# Remodelling a Nanobody Surface Against a LysR Family Transcriptional Regulator

The target is a LysR family transcriptional regulator from Pseudomonas.

Target sequence: MKLDEELFTEIDLNALFILLVVYRERGVTRAAQRLNIKQPAVSNTLAKLRIHFQDPLFIRHARGLTPTPKANEIMQGLTPALMKIQEVLRP

Starting nanobody, numbered sequentially from its first residue: QVQLVESGGGSVQAGGSLRLSCAASGQTSSIFNFGWFRQAPGKEREGVAALQIRRGSTYYADSVKGRFTVSLDNAKNTVYLQMNSLKPEDTALYYCAALVLNSRGSGSGGSSLYWGQGTQVTVSA

Backbone model:
Amino acid sequence: MKLDEELFTEIDLNALFILLVVYRERGVTRAAQRLNIKQPAVSNTLAKLRIHFQDPLFIRHARGLTPTPKANEIMQGLTPALMKIQEVLRP
Amino acid sequence: QVQLVESGGGSVQAGGSLRLSCAASGQTSSIFNFGWFRQAPGKEREGVAALQIRRGSTYYADSVKGRFTVSLDNAKNTVYLQMNSLKPEDTALYYCAALVLNSRGSGSGGSSLYWGQGTQVTVSA
Repeated sequence: MKLDEELFTEIDLNALFILLVVYRERGVTRAAQRLNIKQPAVSNTLAKLRIHFQDPLFIRHARGLTPTPKANEIMQGLTPALMKIQEVLRP
Repeated sequence: QVQLVESGGGSVQAGGSLRLSCAASGQTSSIFNFGWFRQAPGKEREGVAALQIRRGSTYYADSVKGRFTVSLDNAKNTVYLQMNSLKPEDTALYYCAALVLNSRGSGSGGSSLYWGQGTQVTVSA
């Protein structure tokens, strides 16, 4: 199987990790706090991913931040992929 | 390294049309996606439309689908947003955004997001 290298030059893999943290926290501010980075960095990452995936990814409601069906679909594939990467990164 | 300048905003009555332009300058050959976003007073900035240059695919938010059309004039490095059947709910500051590939020689890879300064659209009932 051949990797589409252009896809990986377009999206920084760390952006996908930030997406997972936003998904888990259900909030941009909480994700920024958990990652110990500034909120604009998280917001800009989401804006890039929204353009890339052509989807809002999250919708703000009276009850807070809700993932879109596309975001749920992405997380179904992304979570096991990141777990595999974690296995490789362990010393 | 990339500059984006929006134009074409203004005031229009409901049912009317406007065409927004976003002229890109600088290292424009590295742009691979464009997006249009909007922000109404007191609300968060939301995605409206997007265009992938390589595949030519387009995206529209549900609230504008069928009324708005995004297009690209490659020769002018200009992306357009044609807005038809405008509603008062479309009133907002409209921003152009571009995804630009980082330099291959930087060693970091990935892309950077650039924003325009925005152009105001006001739709009266």

No assay was run: the structures, like every effect on binding, are a model's predictions.

## 1. Phe34Leu/Ala50Gly

The Phe34Leu/Ala50Gly mutant was predicted to bind the target less avidly than the reference, meaning the best design so far, here the starting one. Phe34 in CDR1 had lightly touched the target's Ile51, and Ala50 in CDR2 had grazed Ile51 and Gln54. The model could not place either new side chain reliably. Both mutations removed nonpolar bulk near Ile51, which may have cost affinity, but their shares cannot be separated. Only mutations that improved on the reference were carried forward, so these were dropped.

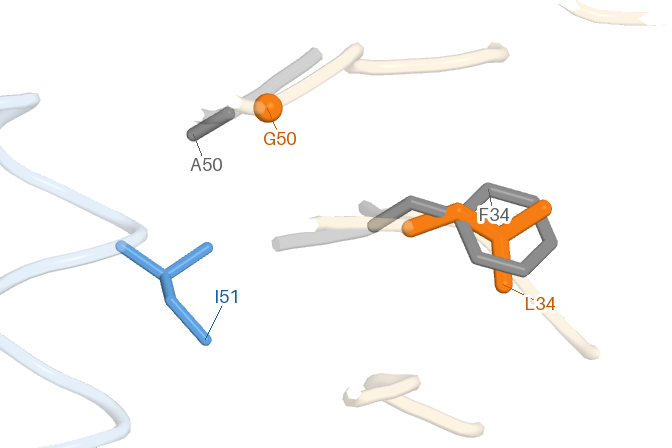
Phe34Leu and Ala50Gly beside the target's Ile51, with the old side chains in gray, the new ones in orange and the target in blue. Each close-up shows one of several predicted models, with close polar atoms joined by dashes; the description keeps to bonds found in a majority of the models.

## 2. Ser112Thr

Under Ser112Thr, predicted affinity for the target held steady. Ser112 lies in CDR3 but had no lasting contact with the target, and Thr112 made none either. The extra methyl group probably mattered little because the side chain took no part in the interface. The reference was unchanged.

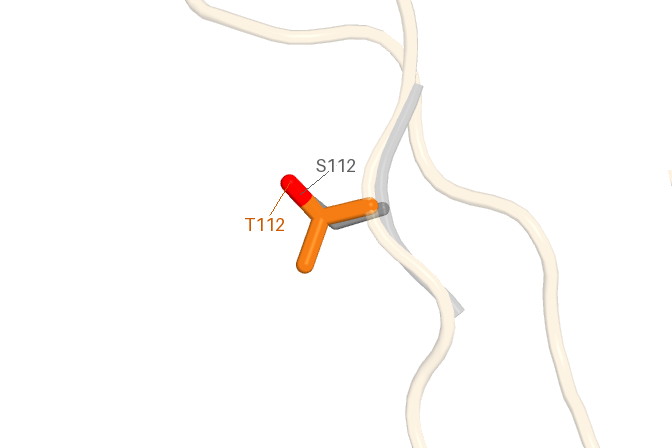
Ser112Thr in CDR3, with no target residue close enough to be drawn.

## 3. Ser111His

The binder bearing Ser111His was modelled as sticking to the target worse than the reference. In CDR3, the side chain of Ser111 had hydrogen-bonded to the backbone of the target's Glu10, while its own backbone hydrogen-bonded to the target's Lys48. The pose of His111 was too uncertain to say what replaced these bonds. Histidine is much larger than serine, and this spot may have room only for a small side chain. Ser111 was kept.

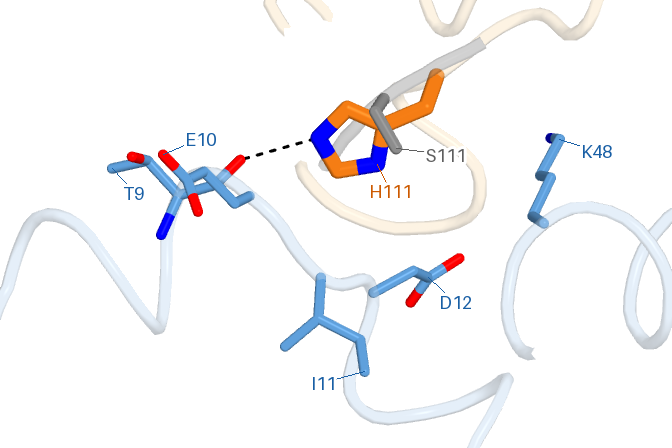
Ser111His near the target's Thr9, Glu10, Ile11, Asp12 and Lys48.

## 4. Asn33Ala

Asn33Ala in the binder was expected to raise affinity for the target. Asn33, in CDR1, had rested against the target's Ile51; the smaller Ala33 made only slight contact there. Elsewhere, the binder's Arg54 gained a salt bridge with the target's Glu10. A polar asparagine is a poor partner for a nonpolar isoleucine, so removing it may have helped even though direct contact shrank. Asn33Ala was carried forward into the reference.

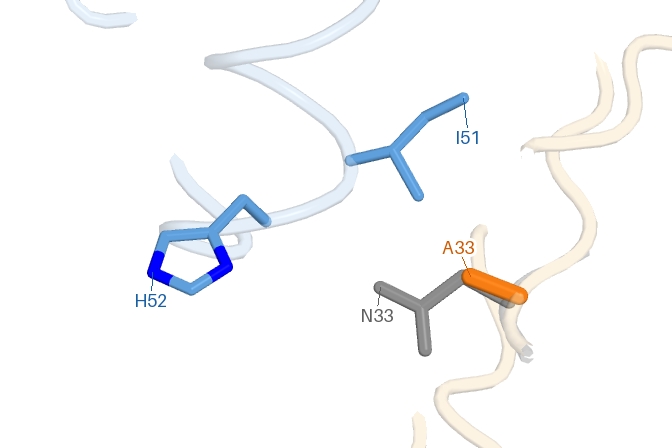
Asn33Ala near the target's Ile51 and His52.

## 5. Gly35Phe

The Gly35Phe mutant was predicted to bind the target far less avidly than the reference. Gly35, in CDR1, had only brushed the target's Ile51, and the model found no dependable position for Phe35. Glycine has no side chain, so a bulky aromatic ring was probably too large for the space beside the target. Gly35 was retained.

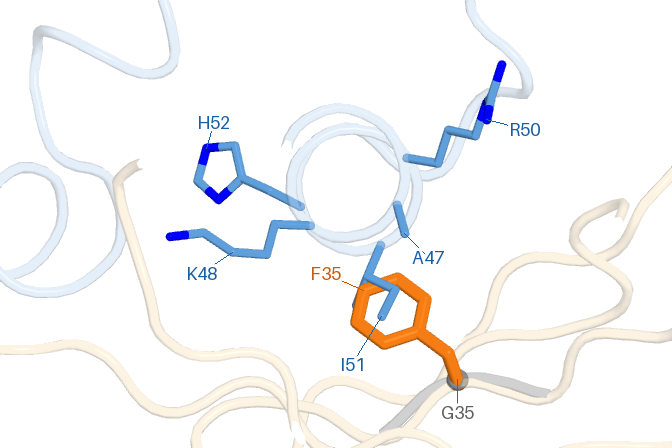
Gly35Phe, laid onto the earlier design's pose, near the target's Ala47, Lys48, Arg50, Ile51 and His52.

## 6. Gly35Leu/Ser57Ala

Under Gly35Leu/Ser57Ala, predicted affinity for the target went down sharply. Gly35 had again made only light contact with the target's Ile51. Ser57, in CDR2, had hydrogen-bonded to the target's Gln54 through both its backbone and its side chain. Neither replacement could be placed with confidence. Added bulk at position 35 is a plausible cause, as is the loss of serine's hydroxyl, but the pair does not show which mattered. Both mutations were dropped.

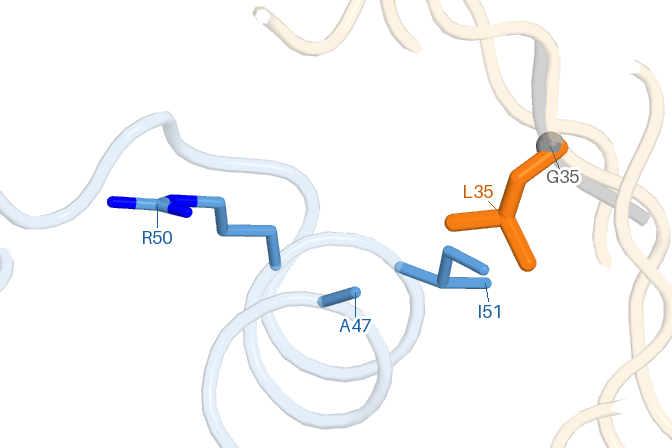
Gly35Leu, laid onto the earlier design's pose, near the target's Ala47, Arg50 and Ile51.

## 7. Leu113Lys

The binder bearing Leu113Lys was modelled as sticking to the target far worse than the reference. Leu113, in CDR3, had nestled against the target's Asn44 and Lys48. Lys113 had no trustworthy modelled position, so its contacts are unknown. This spot seems to suit leucine's compact, nonpolar side chain, which lysine replaces with a long, charged one. Leu113 stayed in the reference.

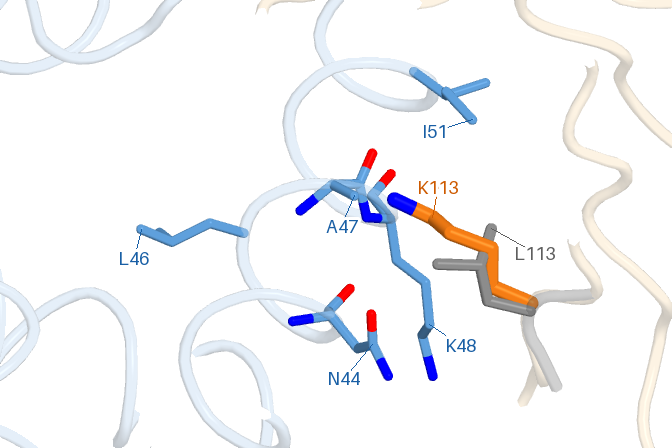
Leu113Lys, laid onto the earlier design's pose, near the target's Asn44, Leu46, Ala47, Lys48 and Ile51.

## 8. Phe32Lys/Leu99Ile

Phe32Lys/Leu99Ile in the binder was expected to lower affinity for the target. Phe32, in CDR1, had lain against the target's Glu10; Lys32 instead formed a salt bridge with Glu6. In CDR3, Ile99 kept Leu99's contacts with the target's Lys48 and Ile51. The binder's Leu113 also reached the target's Ala47, but Arg54 lost its salt bridge with Glu10. With one salt bridge gained and another lost, the new charge may not have repaid the loss of the aromatic ring. The mutations were not tested apart, and neither was kept.

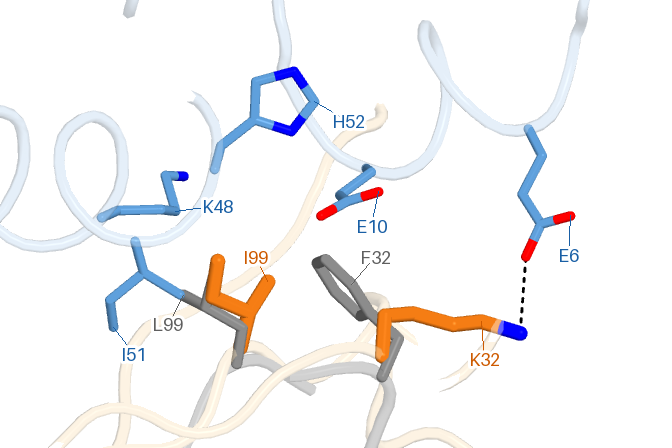
Phe32Lys and Leu99Ile near the target's Glu6, Glu10, Lys48, Ile51 and His52.

## 9. Leu101Lys/Gly109Leu

The Leu101Lys/Gly109Leu mutant was predicted to bind the target more avidly than the reference. Both positions are in CDR3. Leu101 had rested on the target's Thr9 and Glu10, whereas Lys101 formed a salt bridge with Glu6. Gly109 had lacked a stable contact; Leu109 lightly met the target's Phe8, Thr9 and Asp12. Arg54 lost its salt bridge with Glu10. A positive lysine suits an acidic glutamate, which may explain part of the gain, though the pair leaves each contribution open. Both mutations joined Asn33Ala in the reference.

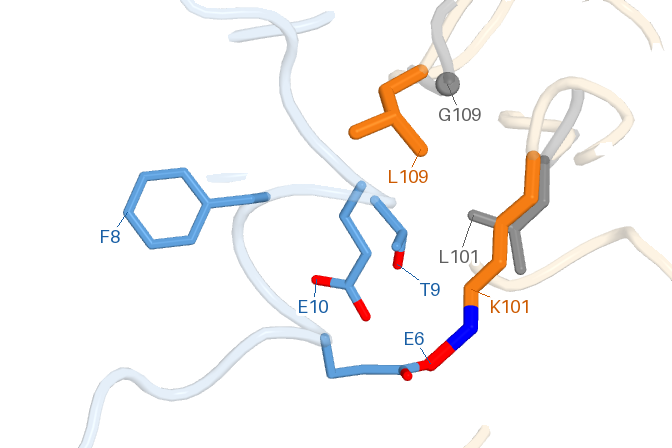
Leu101Lys and Gly109Leu near the target's Glu6, Phe8, Thr9 and Glu10.

## 10. Thr58Met

Under Thr58Met, predicted affinity for the target held steady. Thr58, in CDR2, had made only slight contact with the target's Gln54, and Met58 did the same. The longer, less polar side chain probably changed little because this position sits at the margin of the interface. Thr58 remained in the reference.

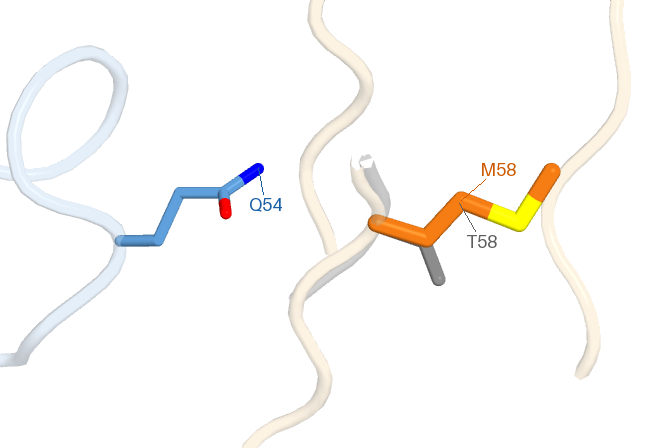
Thr58Met beside the target's Gln54.

## 11. Phe32Asn/Tyr59Asn

The binder bearing Phe32Asn/Tyr59Asn was modelled as sticking to the target worse than the reference. Phe32 had covered part of the target's Glu10, which Asn32 only grazed. In CDR2, Tyr59 had lain against the target's Gln54 and Asp55; Asn59 kept to Gln54, adding a side-chain hydrogen bond to its backbone. The binder's Ala50 backbone and Gln52 also gained contacts with Gln54, and Arg54 gained one with Glu6. The loss of two broad aromatic rings may have outweighed these gains, but the pair does not show which ring mattered more. The reference was unchanged.

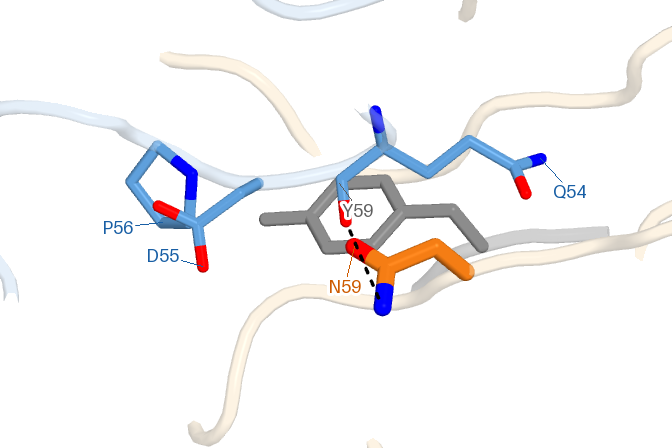
Tyr59Asn near the target's Gln54, Asp55 and Pro56.

## 12. Ser111Gln

Ser111Gln in the binder was expected to lower affinity for the target by a large margin. The side-chain hydrogen bond from Ser111 to the target's Glu10 backbone disappeared, and Gln111 settled against Ile11 instead. The backbone hydrogen bond to Lys48 survived. The binder's Arg54 and Leu113 gained contacts with the target's Glu6 and Lys48, respectively. Glutamine is polar like serine, so its greater size is the likelier problem. Ser111 was kept.

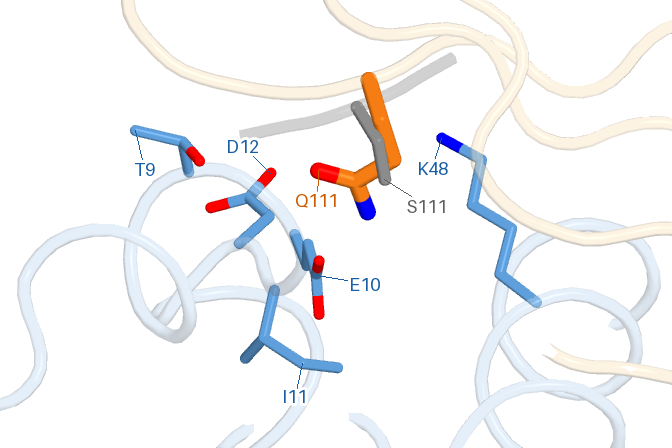
Ser111Gln near the target's Thr9, Glu10, Ile11, Asp12 and Lys48.

## 13. Tyr59Arg

The Tyr59Arg mutant was predicted to bind the target far less avidly than the reference. On paper its contacts looked richer: Arg59 stayed against the target's Gln54, hydrogen-bonded through its side chain to that residue's backbone, and formed a salt bridge with Asp55. The binder's Ala50 backbone also bonded to Gln54, and Leu113 met Lys48. These contacts do not explain so large a loss, although the missing aromatic ring may have contributed. Tyr59 was retained.

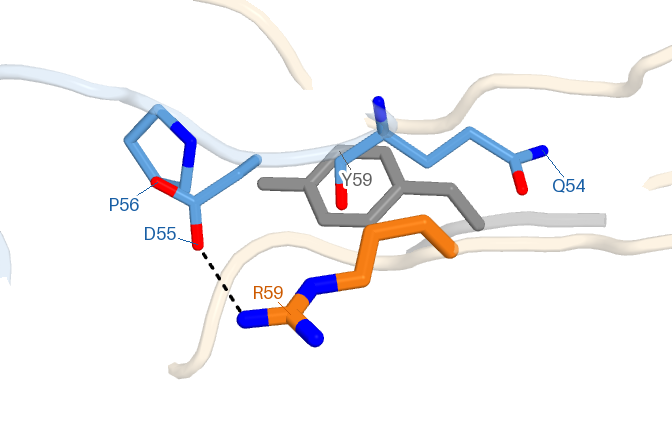
Tyr59Arg near the target's Gln54, Asp55 and Pro56.

## 14. Leu99Gly

Under Leu99Gly, predicted affinity for the target went down. Leu99 had rested against the target's Lys48 and Ile51, and Gly99 held no lasting contact. The binder's Arg54 gained salt bridges with the target's Asp4 and Glu10 and lay against Glu6, while Leu113 lost its contact with Asn44. Without a side chain, glycine could not cover the nonpolar Ile51, a loss that the added charge pairs apparently did not offset. Leu99 stayed.

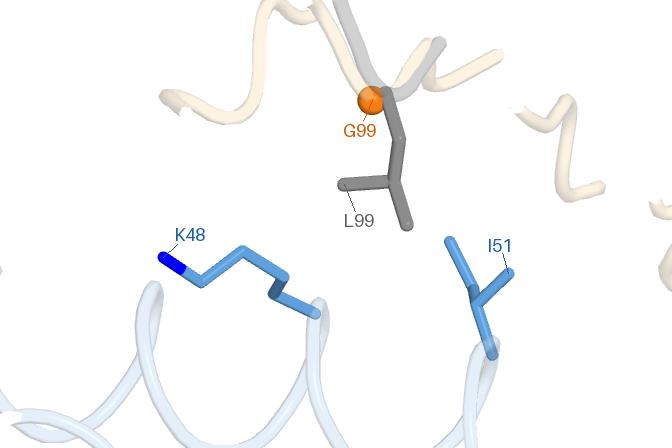
Leu99Gly near the target's Lys48 and Ile51.

## 15. Phe34Asn/Leu113Tyr

The binder bearing Phe34Asn/Leu113Tyr was modelled as sticking to the target far worse than the reference. Phe34 had lightly touched the target's Ile51, and Leu113 had rested on Asn44. Neither Asn34 nor Tyr113 had a reliable pose. Tyrosine is larger than leucine and carries a polar hydroxyl, so it may have fitted poorly, but this pair alone cannot assign the loss. Both mutations were dropped.

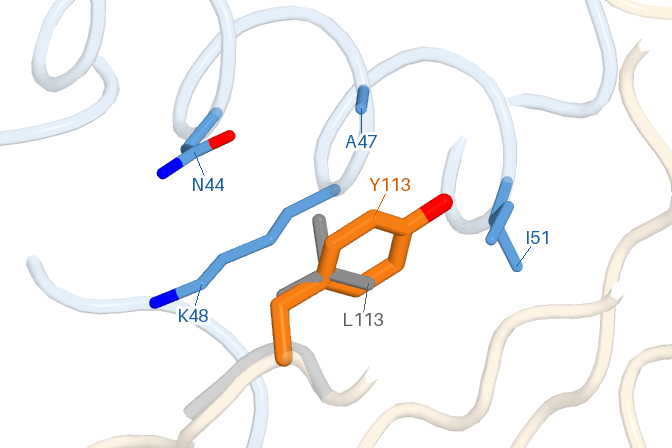
Leu113Tyr near the target's Asn44, Ala47, Lys48 and Ile51.

## 16. Phe34Leu/Ser111His

Phe34Leu/Ser111His in the binder was expected to lower affinity for the target markedly. The model was unsure of both new side chains, leaving the fate of Phe34's light contact with Ile51 and Ser111's bonds to Glu10 and Lys48 unclear. Ser111His alone had been unfavorable in an earlier reference, so histidine's bulk probably contributed here; the effect of Phe34Leu remains unresolved. The reference was unchanged.

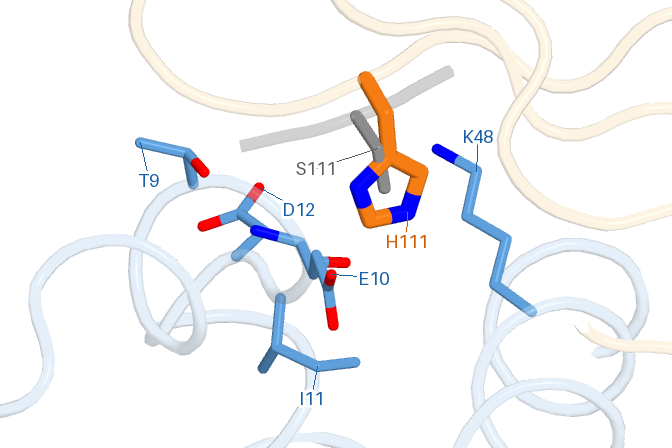
Ser111His near the target's Thr9, Glu10, Ile11, Asp12 and Lys48.

## 17. Ser111Met

The Ser111Met mutant was predicted to bind the target far less avidly than the reference. Met111 lay against the target's Glu10 but lost serine's side-chain hydrogen bond to its backbone; the backbone bond to Lys48 remained. Leu113 gained contact with Lys48. Against that, Ala50 lost Ile51, Gln52 lost its hydrogen bond to the His52 backbone, and Lys101 lost its salt bridge with Glu6. Methionine's length may have disturbed the surrounding contacts. Ser111 was kept.

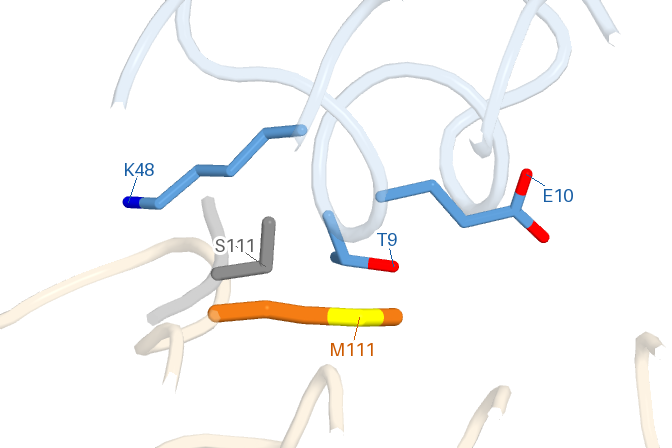
Ser111Met near the target's Thr9, Glu10 and Lys48.

## 18. Leu113Tyr

Under Leu113Tyr, predicted affinity for the target went down sharply. Leu113 had rested against the target's Asn44, and Tyr113 again had no settled position. This single mutation was enough for a large predicted loss without any change at Phe34. As with lysine, the replacement gave up leucine's compact, wholly nonpolar shape, which probably matters here. Leu113 stayed.

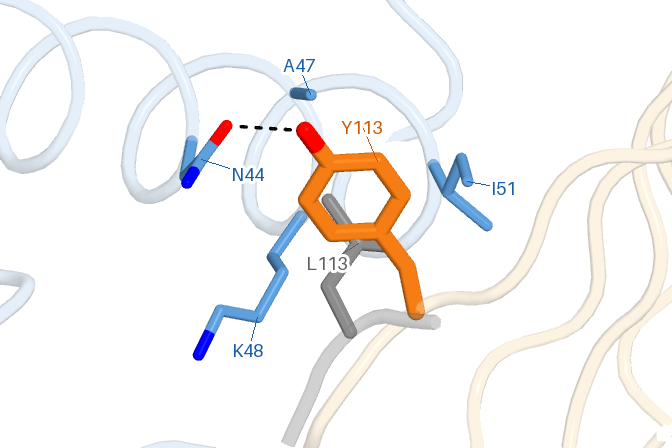
Leu113Tyr near the target's Asn44, Ala47, Lys48 and Ile51.

## 19. Gln52Asn

The binder bearing Gln52Asn was modelled as sticking to the target better than the reference. The side chain of Gln52, in CDR2, had hydrogen-bonded to the backbone of the target's His52; Asn52 only skimmed Gln54. The binder's Arg55 took up a side-chain hydrogen bond to the His52 backbone, while Arg54 lay against Glu6 and regained a salt bridge with Glu10. Asparagine is shorter than glutamine, which may have given these arginines more freedom. Gln52Asn was carried forward.

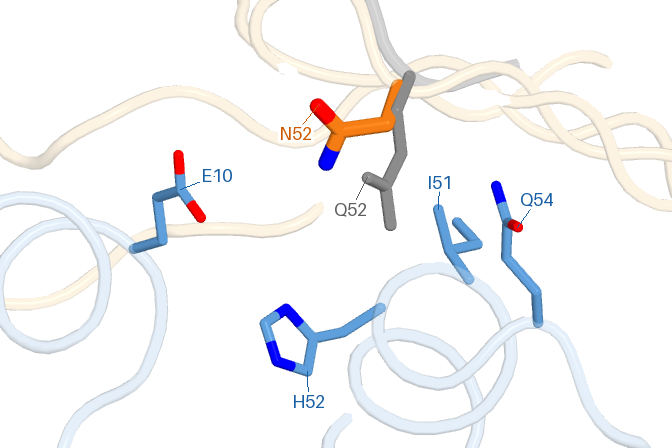
Gln52Asn near the target's Glu10, Ile51, His52 and Gln54.

## The final design

The best design combined Asn33Ala, Gln52Asn, Leu101Lys and Gly109Leu. Its predicted affinity was far above that of the starting nanobody, though the model was only moderately confident of the interface.

Final nanobody: QVQLVESGGGSVQAGGSLRLSCAASGQTSSIFAFGWFRQAPGKEREGVAALNIRRGSTYYADSVKGRFTVSLDNAKNTVYLQMNSLKPEDTALYYCAALVKNSRGSGSLGSSLYWGQGTQVTVSA

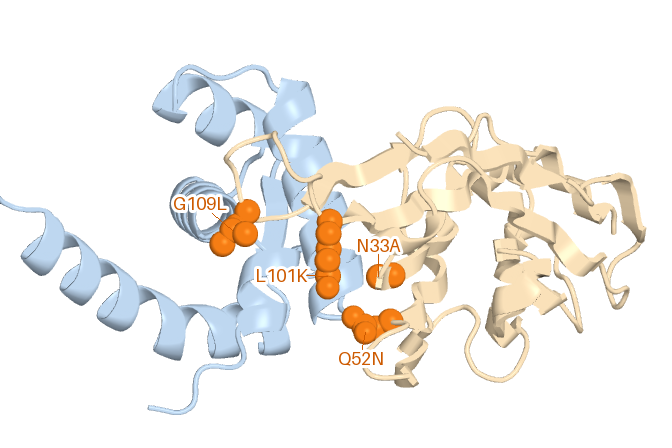
The whole final complex, with the target in pale blue, the binder in pale orange and the side chains that differ from the start as orange spheres.

## What this target wants from a binder

The predictions favored positive side chains facing the target's acidic Asp4, Glu6 and Glu10: Arg54, Arg55 and, with Gly109Leu alongside, Lys101. Charge was no cure-all, since Tyr59Arg fared badly despite its salt bridge with Asp55.

Around the target's Asn44, Lys48 and Ile51, they favored nonpolar side chains. Leu113 tolerated neither lysine nor tyrosine, and Leu99 should not be cut back to glycine; isoleucine there was tried only with Phe32Lys. An aromatic residue looked best at position 59, and perhaps at 32, where replacements were always paired with others.

Small residues were favored at three positions: serine at 111, where histidine, glutamine and methionine all lost ground; glycine at 35, where phenylalanine was costly; and alanine rather than asparagine at 33. Asparagine was preferred to glutamine at 52. Positions 58 and 112 accepted the single changes tried and may offer room for other needs. Position 34 remains undecided, because it was never changed alone.